Editing a nanobody against a helical protein from grasses

Our target was a protein from the Paniceae grasses that carries a bifunctional inhibitor/plant lipid transfer protein/seed storage helical domain. The site combined a loop rich in basic residues with a largely helical, hydrophobic stretch near the C-terminus.

This was the target's sequence: MPPKVVAVFVLLLSATISPHHATGECTDTQKEAILENCKGYIRKDAPPRKVPAHKSYCCIKVRDVPQRDMECIYGRLTDPEKAQNIEQRILNLKVICKPIPVMM

The starting binder was a nanobody of 124 residues: EVQLLESGGGLVQPGGSLRLSCAASGFTFDDYAMSWVRQAPGKGPEWVSGIFGEPGITYYARSVEGRFTISRDNSKNTLYLQMNSLRAEDTAVYYCAKENPDAELFGLDSIDHRGQGTLVTVSS

A model of the two together, with the target as the first chain:
Amino acid sequence: MPPKVVAVFVLLLSATISPHHATGECTDTQKEAILENCKGYIRKDAPPRKVPAHKSYCCIKVRDVPQRDMECIYGRLTDPEKAQNIEQRILNLKVICKPIPVMM
Amino acid sequence: EVQLLESGGGLVQPGGSLRLSCAASGFTFDDYAMSWVRQAPGKGPEWVSGIFGEPGITYYARSVEGRFTISRDNSKNTLYLQMNSLRAEDTAVYYCAKENPDAELFGLDSIDHRGQGTLVTVSS
């Protein structure tokens, strides 16, 4: 009686998974909002020492991303978008836009 | 009340080094970006360097990049500026500054508090 049916069944399962190319828990809509609203800070042609205000639309859109996961956002950039922007400036937005608790 | 107290200034020959310190109190130090600003005799103020709290992302004016290193010790509420390869044009009063996160950083208009300053004189 057939002990080898299990082996064939296992091989068939490995071929059915469609790739999920999304990185982390962010969306293309969130990426596009950051590229537009943060362009004055993250583009290669932006001034190197300009940092967005905490309450800017740039930082508002950054805080819309779960955990401000800028690695996820960078992972969604197309090759032309990567050529226009500086990776480290995008990654730094996580820290720059960190919420500041209300203080006395 | 926010308080910032600079120290470590003095007289040094060109090519020498100094380390400035700034003791901070009256706010949650870790949450705020900090800067060094300097004012040479008879000149307007100039932004020198800035640092974020955690992790400490650093920024430098072109005139000091490669020679100065900003750092902070959040456990001691202290900001530092290591100044190497000093030149006569580095002579100034150096001010520790707290950045206002409601403004674009780093510039003179983004500073909401500064200390009284410490004098650095570079002279042969």

I number both chains sequentially, without an antibody numbering scheme. Every structure and outcome here was computed, and none was confirmed by experiment.

At the start, the binder's CDR2 lay against target Val51, Asn92, Val95 and Ile96. CDR3 ran along the target's loop, pairing backbones with Val51 and His54 and forming salt bridges with Lys50 and Lys55. Each trial edited the best design so far, which I'll call the parent.

The first trial, Tyr59Asn in CDR2, gave what was predicted to be a far worse binder. The tyrosine had rested against target Val51. Asparagine met target Arg49 instead, and binder Phe52 lost its contact with target Val95. A short polar amide probably could not cover the valine as the ring had.

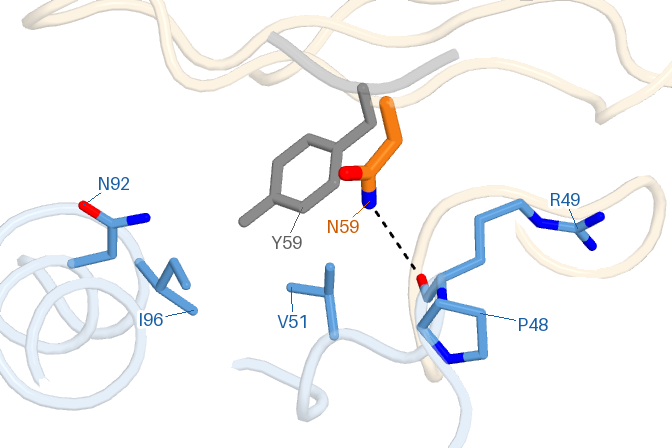
Tyr59Asn is shown near target Arg49 and Val51, with the old side chain in gray, the new one in orange and target residues in blue. Only one of the repeated predictions is pictured each time, with dashes for its possible hydrogen bonds; the text goes by what most predictions agree on, which may be fewer bonds.

Given Tyr59Met, the model expected diminished binding. Methionine kept the contact with target Val51 and added Arg49, while binder Pro55 came away from target Val95. The penalty was smaller than with asparagine, suggesting that a flexible hydrophobic chain could do part of the ring's job.

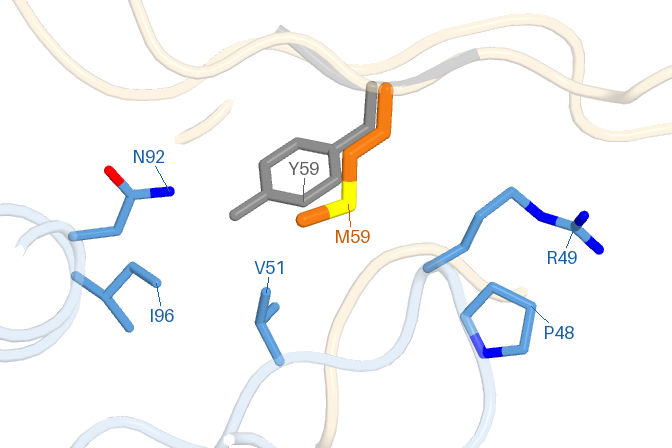
Tyr59Met is shown with target Pro48, Arg49 and Val51.

Ile57Ser, also in CDR2, strongly disfavored predicted binding. The isoleucine had sat against Asn92 and Val95 on a target helix, and with serine the model could not place the binder reliably. Losing that nonpolar cover was a plausible cause, though there were no trustworthy new contacts to inspect.

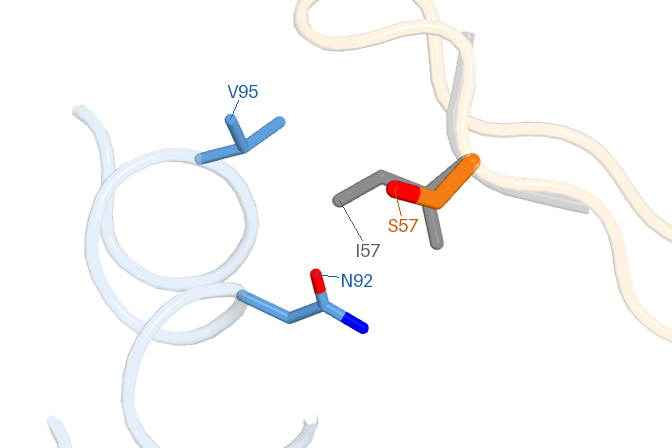
Ile57Ser is laid onto the parent's pose beside target Asn92 and Val95.

If I had to sum up the prediction for Leu105Lys in CDR3, it would be much worse. Leucine had both leaned on target Val51 and shared a backbone hydrogen bond with it, and the variant had no dependable binding pose. Lysine has the same backbone groups, so I suspect the trouble was a positive charge beside that valine and target Lys50.

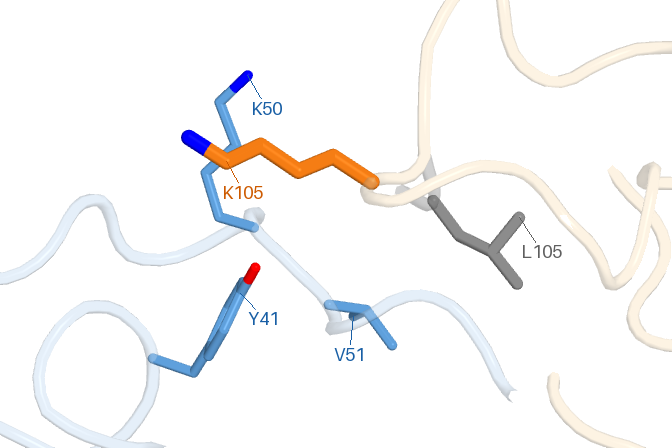
Leu105Lys is laid onto the parent's pose beside target Tyr41, Lys50 and Val51.

For Asp30Ser, Pro101Leu and Leu105Phe together, the model returned severely impaired binding. Binder position 30 had no stable contact either way, and Leu101 kept the proline's contacts with target His54 and Ile100. Phe105, however, left target Val51 for Arg49 and Lys50, giving up the backbone bond. Elsewhere, target Val51 lost binder Phe52, target Val95 lost binder Pro55, and target Tyr41 lost its hydrogen bond with binder Glu104. A new salt bridge from binder Asp31 to target Lys98 did not compensate. The bulky ring may have displaced CDR3, but its effect was not isolated.

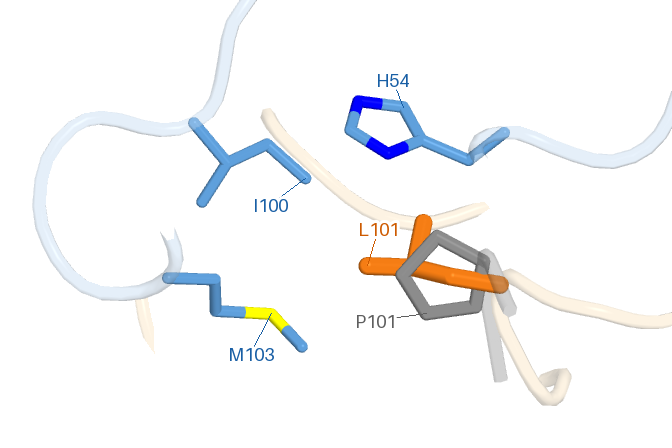
Pro101Leu is shown with target His54, Ile100 and Met103.

Asp102Glu in CDR3 came out as a better binder in the prediction. Aspartate had formed a salt bridge with target Lys55. Glutamate, one methylene longer, gave that up and lay against target Met103, while binder Phe52 lost touch with target Val95. Exposed salt bridges often contribute little because water competes for both partners, so reaching the methionine may have been worth more. This design became the parent.

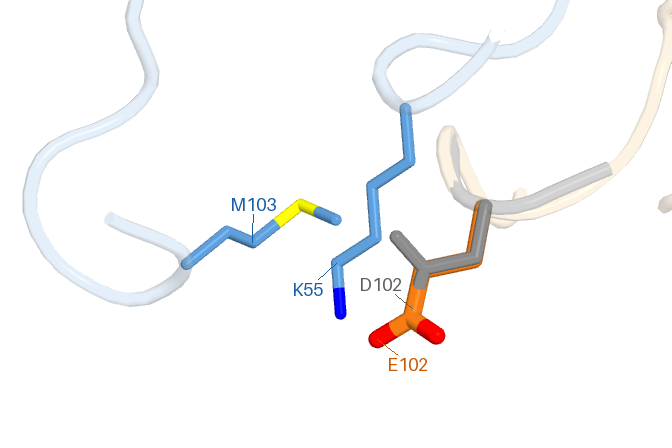
Asp102Glu is shown with target Lys55 and Met103.

Given Asp30Ser, Asp31Tyr and Glu104Asp, the model expected weaker binding. Binder position 30 stayed out of contact, while Tyr31 settled onto target Ile100 and Pro101, which the aspartate had only grazed. The shorter acid at 104 kept its hydrogen bond to target Tyr41, and traded the contact and salt bridge with Lys50 for a contact with Pro52 and a bond to the Ala53 backbone. Losing the lysine may have mattered, though the edits could not be judged separately.

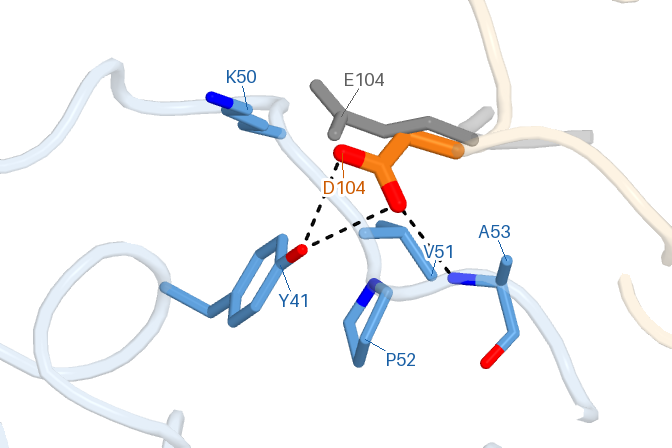
Glu104Asp is shown with target Tyr41, Lys50, Pro52 and Ala53.

Asp31Tyr, Glu102Thr and Glu104Asp, all within the binding loops, strongly disfavored binding in the model. Binder Tyr31 and Asp104 behaved as in the previous trial, but Thr102 lost the glutamate's contact with target Met103 and only brushed Ala53. The larger drop was consistent with a need for reach at position 102.

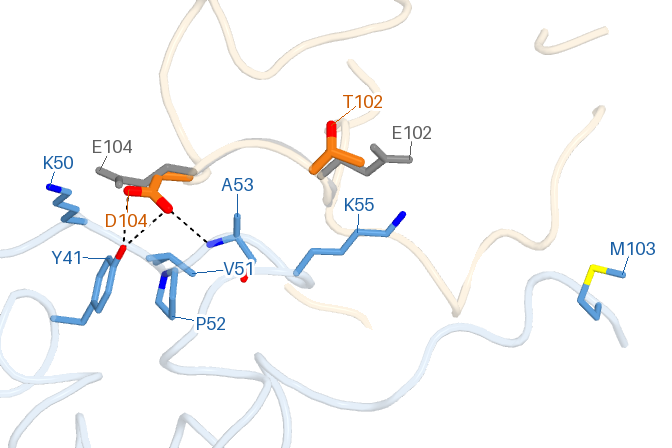
Glu104Asp and Glu102Thr are shown with target Tyr41, Lys50, Ala53 and Met103.

My summary of the prediction for Pro101Leu, Glu102Asp and Phe106Leu would be far worse. Leu101 kept the backbone bond to target His54 and Asp102 recovered the salt bridge to target Lys55, but both positions let go of Met103. Phe106 had covered target Val51 and paired backbones with Arg49, whereas leucine hardly reached either. Any of these losses could have contributed.

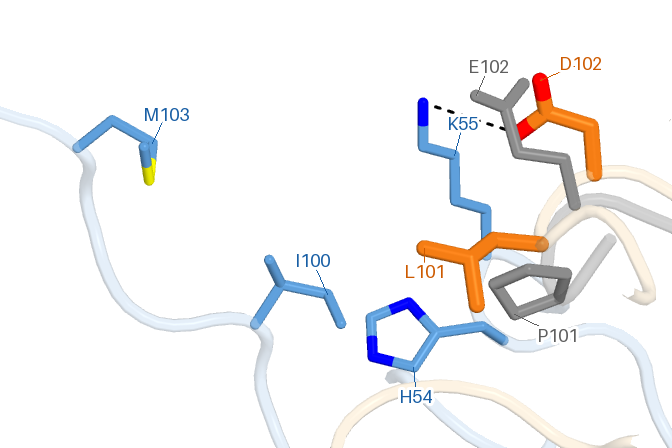
Pro101Leu and Glu102Asp are shown with target His54, Lys55, Ile100 and Met103.

The model's answer for Phe52Val, Tyr59Thr and Leu105Lys was greatly impaired binding. In the parent, the two rings had shared target Val51, with Phe52 also on Ile96 and Tyr59 on Arg49. The variant could not be positioned with confidence. Shrinking both rings probably uncovered that surface, although Leu105Lys had already been damaging alone.

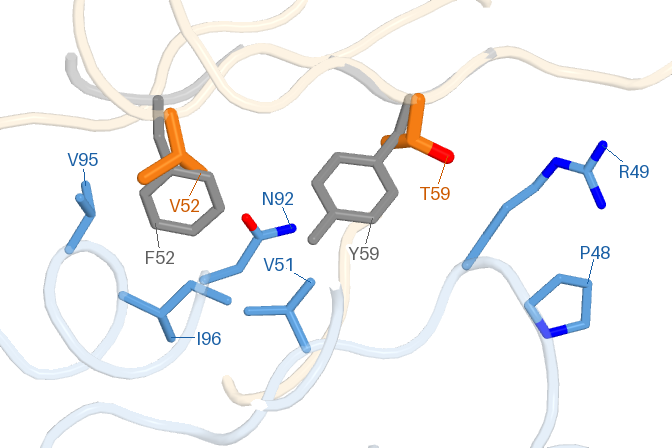
Phe52Val and Tyr59Thr are laid onto the parent's pose near target Arg49, Val51 and Ile96.

Phe52Tyr, Tyr59Val and Glu104Asp made what was computed to be a far poorer binder. The original residues had engaged target Tyr41, Arg49, Lys50, Val51 and Ile96, and no reliable arrangement emerged to show which contacts survived. The result fitted the earlier costs of replacing binder Tyr59, without proving that edit responsible.

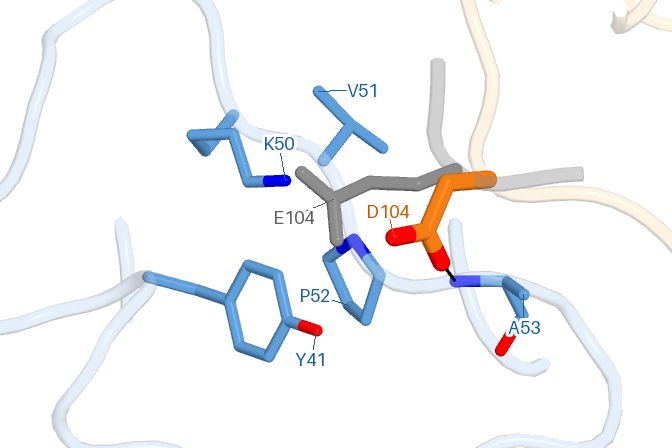
Glu104Asp is shown near target Tyr41, Lys50 and Val51.

Given Phe52Ile, Ala103Tyr and Glu104Asp, the model expected improved binding. Ile52 preserved the contacts with target Val51 and Ile96, so a ring seemed unnecessary there. Tyr103, like the alanine, only skimmed target Ala53. Asp104 again held target Tyr41 and gained Pro52 and the Ala53 backbone bond, but this time it also kept the salt bridge with Lys50. That fuller polar network may explain the gain, though no edit could take sole credit. All three went into the new parent.

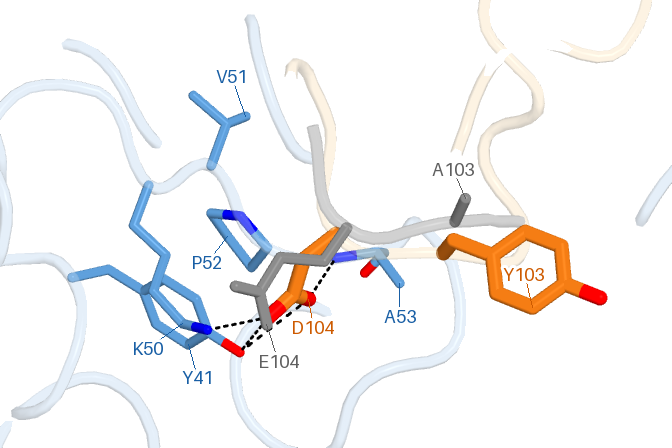
Glu104Asp and Ala103Tyr are shown with target Tyr41, Lys50, Pro52 and Ala53.

Asp31Gln and Tyr32Val in CDR1, with Ile52Leu in CDR2, weighed heavily against predicted binding. In this parent, Asp31 rested on target Ile100, and Tyr32 lightly touched Ile100 and Val102. Neither replacement held a contact, and Leu52 kept target Ile96 but not Val51. Binder Pro101 also lost target Met103. Together these losses apparently outweighed a new backbone hydrogen bond from binder Glu54 to target Lys98 and a contact between binder Pro55 and target Val95.

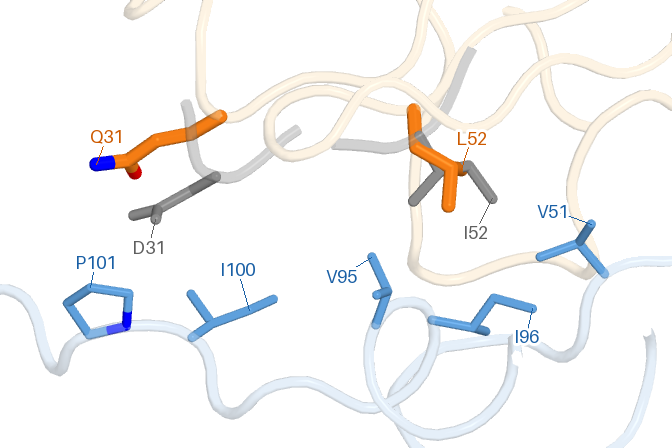
Ile52Leu and Asp31Gln are shown with target Val51, Ile96 and Ile100.

Put briefly, Pro101Val, Glu102Ile and Asp104Leu were predicted to be much worse. Val101 lost the backbone bond to target His54 and the proline's close fit against Ile100 and Met103. Position 102 made only glancing contacts before and after. Leu104 lay against target Tyr41, Pro52 and Ala53, but its side chain could form neither the acid's hydrogen bonds nor its salt bridge. The backbone bond to target Val51 also passed from binder residue 105 to 104, suggesting that CDR3 had slipped along the loop.

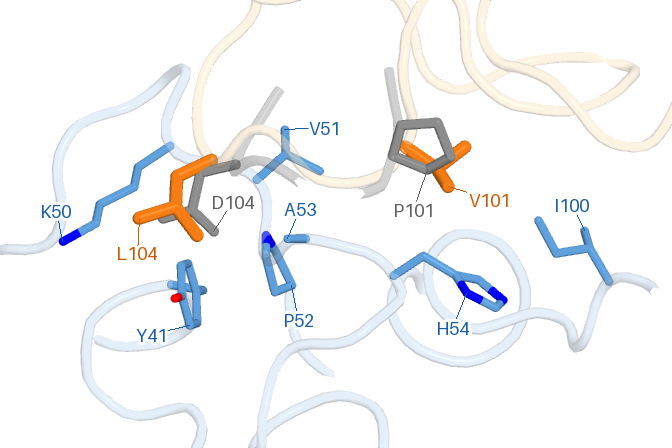
Asp104Leu and Pro101Val are shown with target Tyr41, Lys50, Val51, His54 and Ile100.

For Asp30Ser alone, the model reported essentially unaltered binding. Neither side chain made lasting contact with the target, so there was presumably little to gain or lose. The parent stayed as it was.

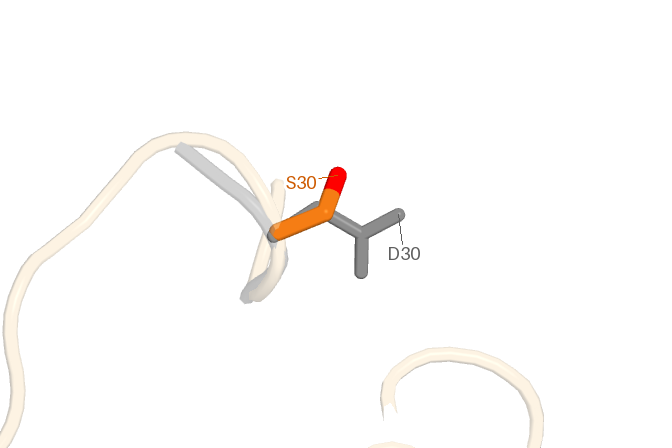
Asp30Ser is shown with no target residue near enough to draw.

Asp30Ser, Asp31Tyr and Gly56Pro gave what the model judged a better binder. Where Asp31 had met target Ile100, tyrosine covered both Ile100 and the target's Pro101, a nonpolar surface well suited to a ring. Binder positions 30 and 56 stayed off the target, and Ile52 lost its contact with target Val51. Since Asp30Ser alone had been neutral, the likelier contributors were the tyrosine and a possible stiffening of CDR2 by proline. All three edits were carried forward.

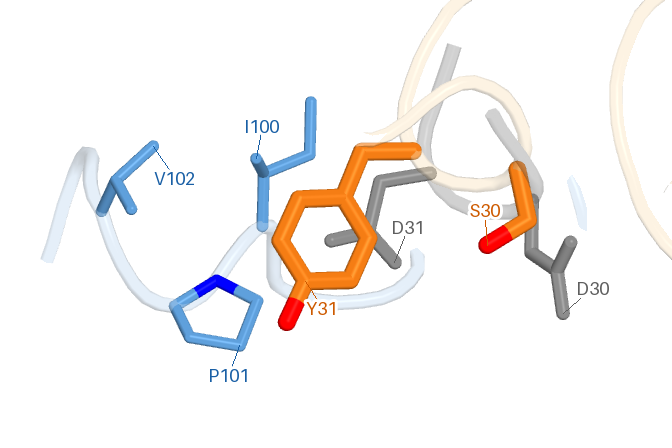
Asp31Tyr and Asp30Ser are shown with target Ile100, Pro101 and Val102.

Given Pro101Gln in the binder's CDR3, the model expected reduced binding. Glutamine preserved the backbone bond to target His54 but lost the contacts with Ile100 and Met103. This single edit suggested that proline's compact nonpolar ring mattered in its own right, perhaps also by restraining the loop.

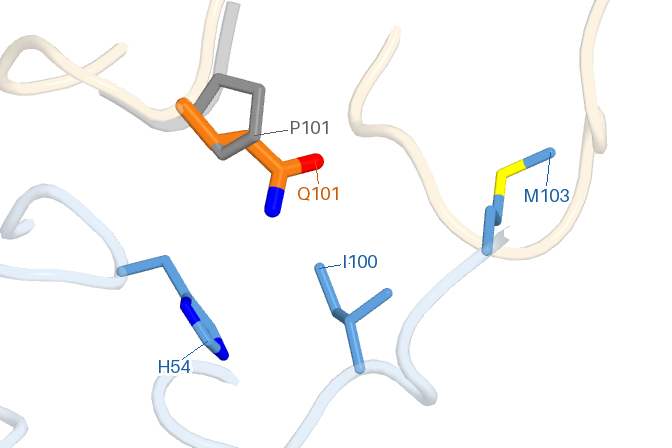
Pro101Gln is shown with target His54, Ile100 and Met103.

Tyr59Gly, Pro101Met and Tyr103Trp together sharply disfavored modelled binding. Glycine gave up the tyrosine's contacts with target Arg49 and Val51. Met101 kept target His54 and Met103 but lost Ile100, and Trp103 remained marginal beside Ala53. Target Arg49 also lost a backbone hydrogen bond with binder Tyr60 and a salt bridge with binder Glu65, while binder Ile52 left target Ile96. Removing the ring at 59 may have loosened that whole side of the interface, though it was not the only edit.

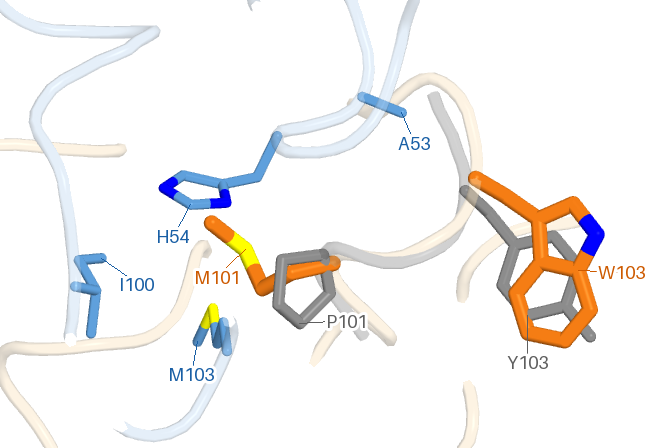
Pro101Met and Tyr103Trp are shown with target Ala53, His54, Ile100 and Met103.

The best design overall therefore came from the sixteenth trial, carrying Asp30Ser, Asp31Tyr, Phe52Ile, Gly56Pro, Asp102Glu, Ala103Tyr and Glu104Asp. It was predicted to bind far better than the start, with a confidently modelled interface.

This was its sequence: EVQLLESGGGLVQPGGSLRLSCAASGFTFSYYAMSWVRQAPGKGPEWVSGIIGEPPITYYARSVEGRFTISRDNSKNTLYLQMNSLRAEDTAVYYCAKENPEYDLFGLDSIDHRGQGTLVTVSS

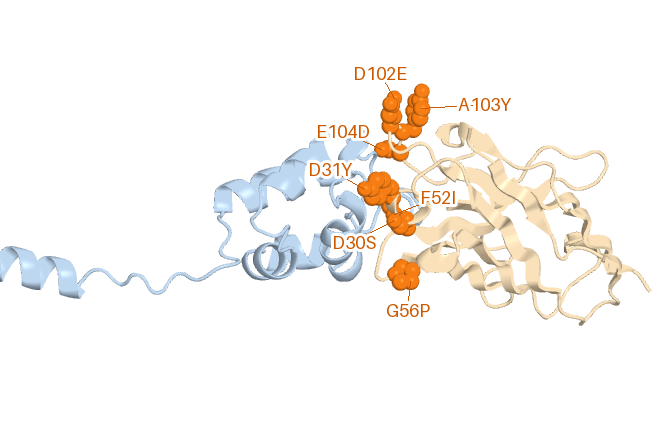
The whole final complex is shown with the target in pale blue, the binder in pale orange and side chains that differ from the start as orange spheres.

So what did this target want from a binder? The predictions favored nonpolar cover from CDR2, with Ile52 and Ile57 against the target helix around Ile96, and Tyr59 across target Arg49 and Val51. Binder framework residues Trp47, Tyr60 and Glu65 also held that arginine. Around target Ile100, they favored proline at binder position 101 and, in combination with other edits, tyrosine at 31.

Along the target's loop, they favored backbone pairing from binder positions 101 and 105, with hydrophobic Leu105 and Phe106 on target Val51. Glutamate was preferred to aspartate at binder position 102. At 104, the best designs had an acid that engaged both target Tyr41 and Lys50. The changes to avoid were smaller side chains at 59, polar ones at 57 or 101, and a positive charge at 105. New contacts offered no assurance of better predicted binding when established ones were lost along the way.